The target was a demethylmenaquinone methyltransferase from Bacteroidota: MKSNTVTPYKNRLSKKEQVAGMFNHIAPRYDFLNHFLSLGIDRVWRRKVVKKLKENPPERMLDVACGTGDLAIATAKRIPDIKIDAVDIAAVMLERAGAKIDRRNLGFNVHLNIGDAEDLQFPDERFNAVTSAFGVRNFEDLEKGLSEMYRVLKKDGSIIILEFSQPRKGLFAMLFKLYFNAILPFIGRVFSGNNRAYAYLPESVNAFPERENFVKLLEQSGFKNSYFKTFTFGVACMYYGKK

The starting binder was a nanobody: EVQLVESGGGVVQPGGSLRLSCAASGFNYRELRSYWYRQAAGIERELIASISSKGRGGYVKSVKGRFTISRDNSENTMYLQMNSLRAEDTGLYYCAKLVIFYDDETGLPKGGGNYWGQGTLVTVSS

Numbering runs sequentially along each chain, without an antibody scheme. The site combined a target helix spanning Ala91 to Asp102 with the neighbouring strand around His111 to Ile114. The binder's CDR1 and CDR3 lay across both, CDR2 met the helix end, and framework Glu44 paired with target Arg60 and Arg126. All structures and binding changes here are computational predictions, not observations.

The first mutant, Arg33→Ser, removed a CDR1 arginine that salt-bridged target Asp102 and hydrogen-bonded to the Gly98 backbone. Predicted binding was essentially unchanged, so the start remained the working design. Serine only grazed target Leu112. Binder Tyr35 lost its hydrogen bond to that residue's backbone, while binder Tyr102 gained one to target Glu95, perhaps compensating.

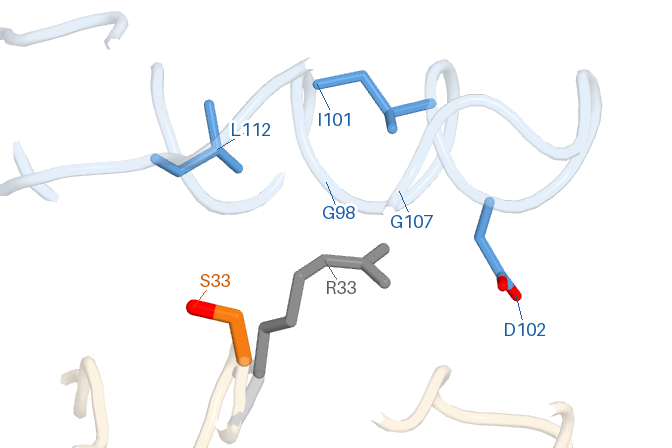
Arg33→Ser near target Gly98, Asp102 and Leu112, with the old side chain gray, the new one orange and target residues blue. These views use one predicted model apiece and draw its polar contacts as dashes; some don't hold up in repeat predictions, and the text doesn't count them.

Arg33→Met replaced the same partner of target Asp102 with a long, uncharged side chain. It made little difference in silico and was not kept. Methionine brushed target Gly107 and Leu112, and binder Ser52 and Lys54 settled against Asp102 amid other gains and losses. The salt bridge appeared dispensable.

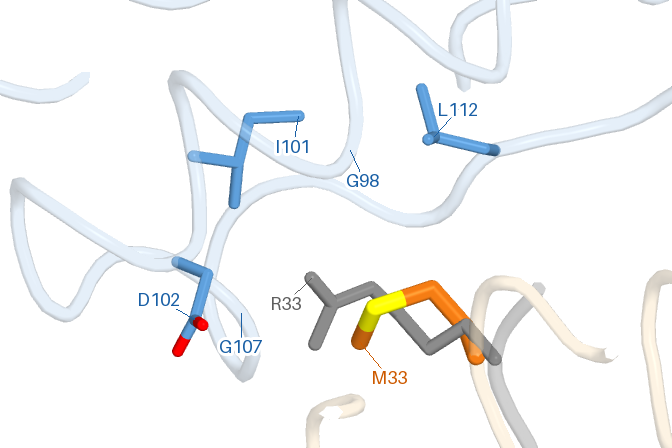
Arg33→Met near target Asp102, Gly107 and Leu112.

Tyr59→Phe/Leu108→Asn changed peripheral residues in CDR2 and CDR3, which skimmed target Phe108 and His25, respectively. The mutant was predicted to bind better and became the working design. Phe59 stayed just as peripheral and Asn108 made no lasting contact, so the contacts did not explain the gain, and neither mutation could be credited alone.

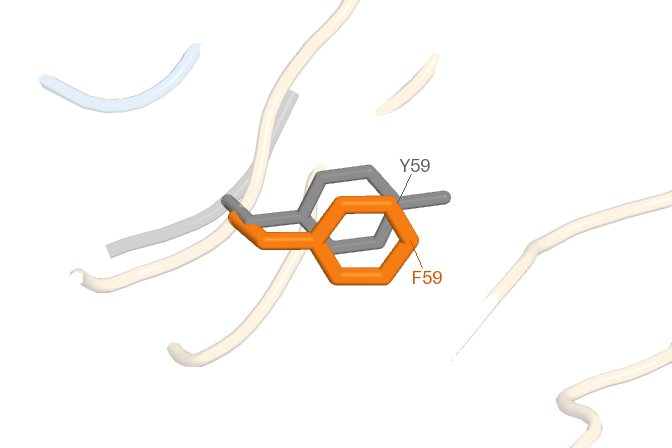
Tyr59→Phe, with no target residue near enough to draw.

Arg33→Lys kept the positive charge that paired with target Asp102. It underperformed in silico, and the complex could not be placed reliably. Since uncharged replacements had been tolerated, a weakened salt bridge was an unconvincing explanation, and the cause remained unclear.

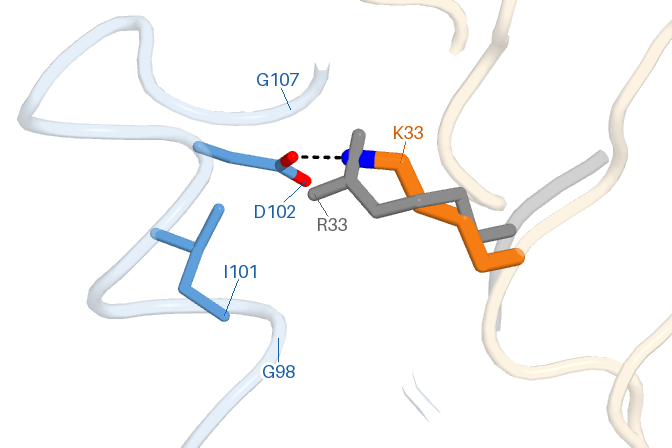
Arg33→Lys near target Gly98, Asp102 and Gly107.

Tyr35→Leu replaced a CDR1 ring that rested on target His111 and hydrogen-bonded to the Leu112 backbone. The mutation was expected to hurt. Leucine held no steady contact, probably because it is shorter and has no hydroxyl to offer the strand. Binder Leu98 also lost contact with target Asn113.

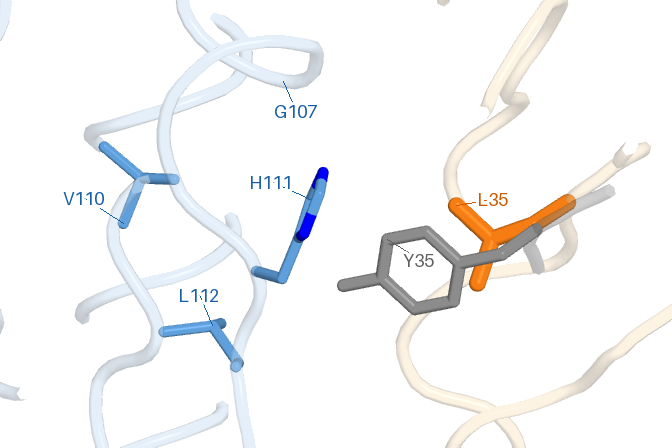
Tyr35→Leu beside target Val110, His111 and Leu112.

Leu32→Val shortened a CDR1 side chain lying against target Leu94 and Glu95. This mutant outperformed the working design in silico and replaced it. Valine retained only Glu95, but binder Leu98 traded target Asn113 for Leu94, and binder Ser52 met target Asp102. A β-branched residue may have let its neighbours sit better against the helix.

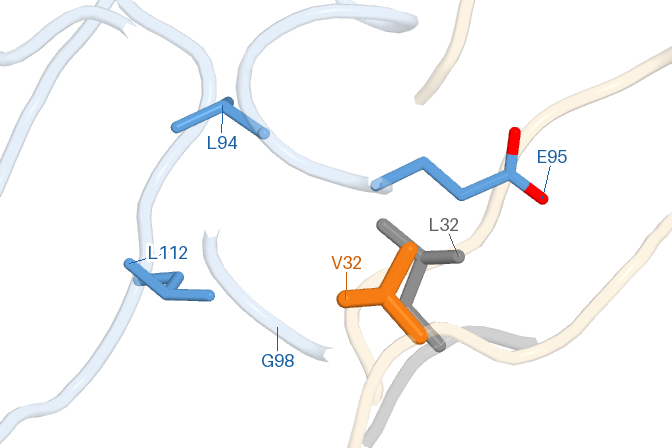
Leu32→Val beside target Leu94, Glu95 and Gly98.

Arg30→Glu/Arg56→Gly removed arginines that salt-bridged target Glu95 and Asp102, respectively, with Arg56 also bonding to the Asp102 backbone. The pair was predicted to bind worse. Glu30 put a negative charge beside Glu95, and Gly56 scarcely reached Asp102. Both changes plausibly suited this acidic helix face poorly, though their effects could not be separated.

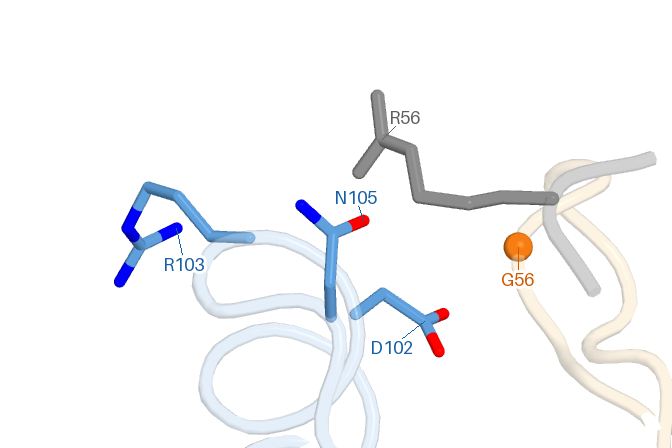
Arg56→Gly near target Asp102, Arg103 and Asn105.

In CDR2, Ser50→Glu/Lys54→Arg altered a serine hydrogen-bonded to the target Gly107 backbone and a lysine that grazed Asp102. Together they were expected to hurt. Glu50 touched Gly107 without that bond, and Arg54 stayed marginal. Binder Tyr35 lost its backbone bond and binder Lys61 its salt bridge to target Asp81, suggesting that the added bulk or charge had shifted the interface.

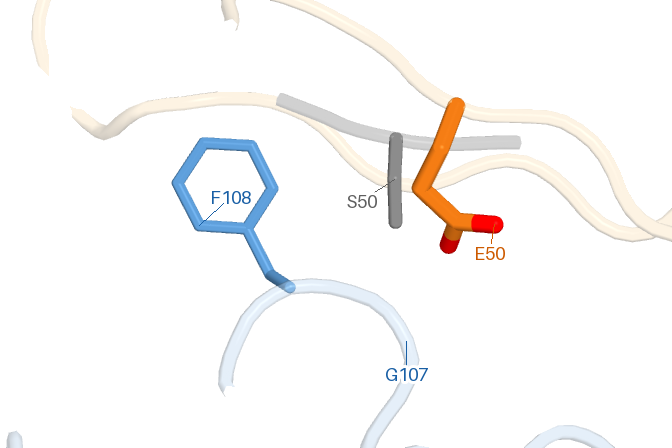
Ser50→Glu beside target Gly107 and Phe108.

Ser52→Thr/Phe59→Tyr added a methyl to a serine hydrogen-bonded to target Asp102 and restored the hydroxyl on the ring skimming target Phe108. Predicted binding was far worse. Thr52 touched Asp102 without the hydrogen bond, binder Arg56 no longer packed there, and Tyr59 remained peripheral. A disturbed fit around Asp102 may have contributed, as may the return of a tyrosine whose removal had accompanied an earlier gain.

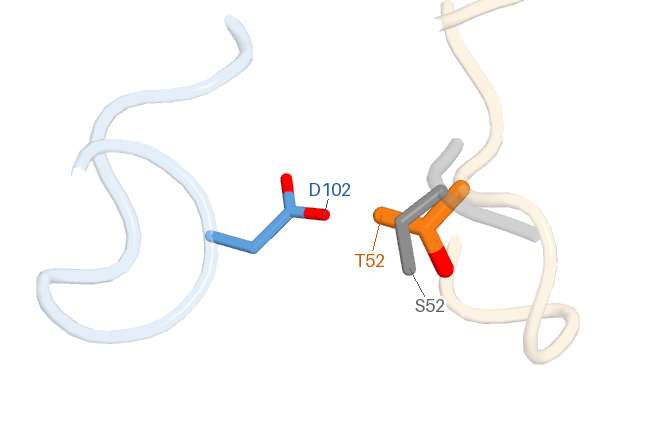
Ser52→Thr beside target Asp102.

Arg33→Ile/Ile100→Leu changed the arginine then contacting target Asp102 and Gly107, along with a CDR3 residue resting on target Ala91 and Glu95. The mutant ran level with the working design in silico and was set aside. Ile33 leaned on target Leu112, and Leu100 on Ala91 and Val92. New nonpolar contact may have offset the loss of the salt bridge and of binder Ser50's hydrogen bond.

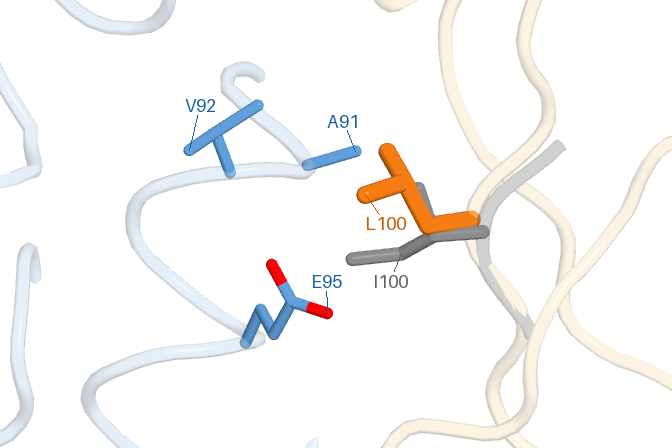
Ile100→Leu beside target Ala91, Val92 and Glu95.

Leu98→Ala/Gly112→Leu redistributed bulk within CDR3. Binder Leu98 had nestled among target Leu94, Leu112 and Ile114, while the glycine lightly touched target Ala91 and Ile114. This mutant underperformed by a wide margin in silico and yielded no dependable pose. Alanine may have left the hydrophobic patch uncovered, or the new leucine may have crowded the loop.

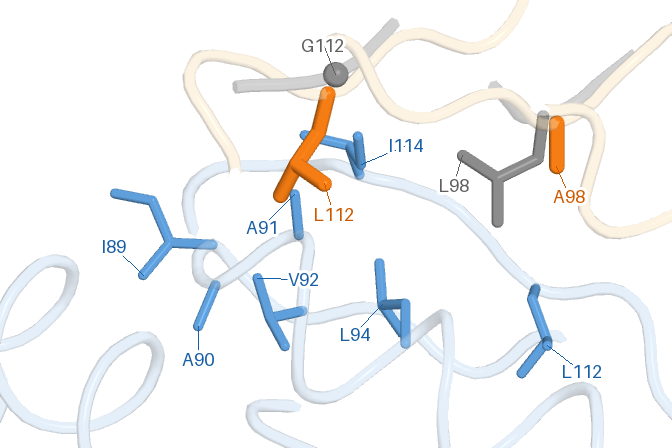
Leu98→Ala/Gly112→Leu laid onto the earlier design's pose, near target Ala91, Leu94, Leu112 and Ile114.

Leu98→Tyr/Gly112→Leu put an aromatic residue in place of the leucine on that patch and repeated the glycine replacement. It too was predicted to bind far worse, with its placement uncertain. Tyrosine might have fitted poorly, but the shared Gly112→Leu mutation could have accounted for both results.

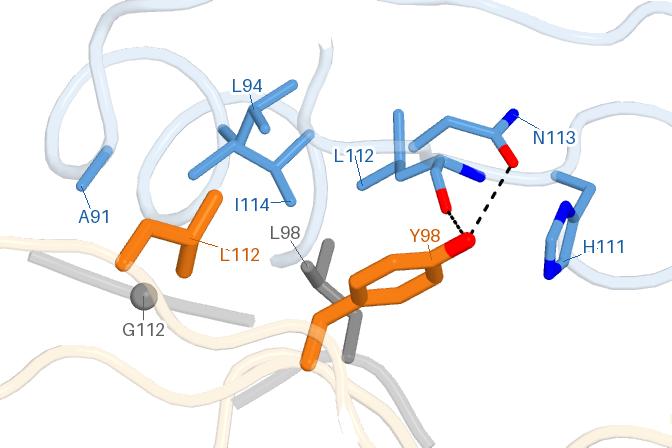
Leu98→Tyr/Gly112→Leu near target Leu94, His111, Leu112 and Ile114.

Tyr35→Asn/Gly58→Asn exchanged the tyrosine holding target His111 and Leu112, and a CDR2 glycine just within reach of target Phe108. The combination was expected to hurt. Asn58 packed against Phe108, but Asn35 found no stable partner, binder Ser50 lost its hydrogen bond, and binder Asn114 stopped packing against target Ile114. Like leucine, asparagine was probably too short to stand in for Tyr35.

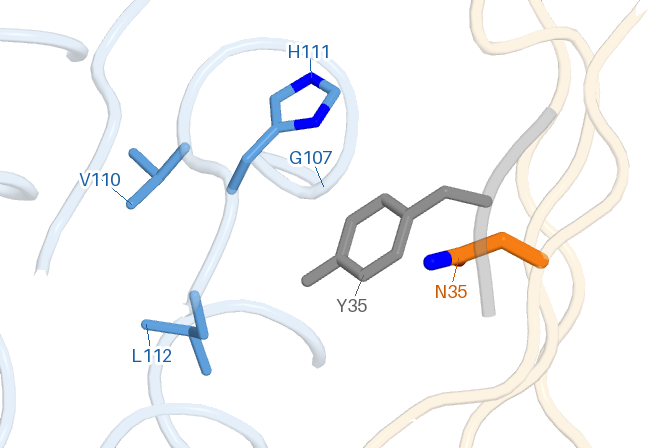
Tyr35→Asn beside target Val110, His111 and Leu112.

Val32→Ile/Phe59→Ile enlarged the valine on target Glu95 and replaced the ring grazing target Phe108. The mutant outperformed in silico and became the working design. Ile32 reached both Leu94 and Glu95, binder Ile100 picked up target Val92, and Ile59 stayed marginal. Isoleucine at 32 may have combined β-branching with greater reach, although its contribution was not isolated.

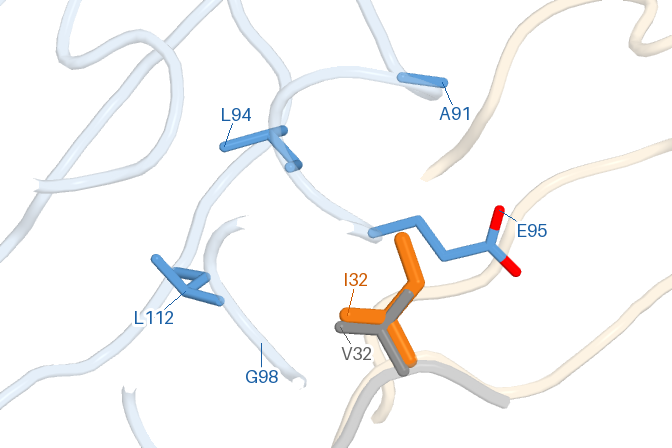
Val32→Ile beside target Ala91, Leu94 and Glu95.

That mutant was the best overall, differing from the start by Leu32→Ile/Tyr59→Ile/Leu108→Asn. It was predicted to bind far better than the start, with moderate confidence in the modelled interface.

Its sequence was: EVQLVESGGGVVQPGGSLRLSCAASGFNYREIRSYWYRQAAGIERELIASISSKGRGGIVKSVKGRFTISRDNSENTMYLQMNSLRAEDTGLYYCAKLVIFYDDETGNPKGGGNYWGQGTLVTVSS

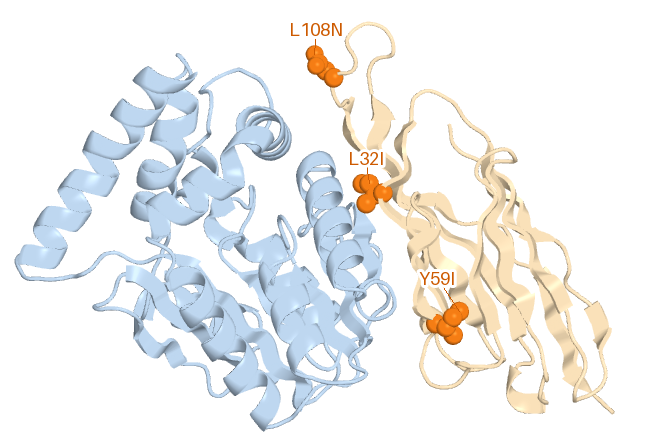
The final complex, with the target pale blue, the binder pale orange and side chains that differ from the start as orange spheres.

Overall, the predictions favoured an aliphatic centre: binder Leu98 on target Leu94, Leu112 and Ile114, with a β-branched residue at 32 and Ile100 along the helix. On the strand, they favoured Tyr35, whose ring met His111 while its hydroxyl could reach the backbone. Binder Tyr37, Asn114 and Trp116 also lined that strand, but like Glu44 they were never varied. Toward the acidic helix face and the loop beyond, the preferred designs kept arginines at 30 and 56 and small hydrogen-bonding serines at 50 and 52. Binder position 33 tolerated several uncharged residues, though not lysine.

The predictions disfavoured shortening Tyr35. On the evidence of paired mutations only, they also argued against placing an acid beside target Glu95, enlarging those serines, having tyrosine at 59, and replacing binder Leu98 while adding bulk at binder Gly112.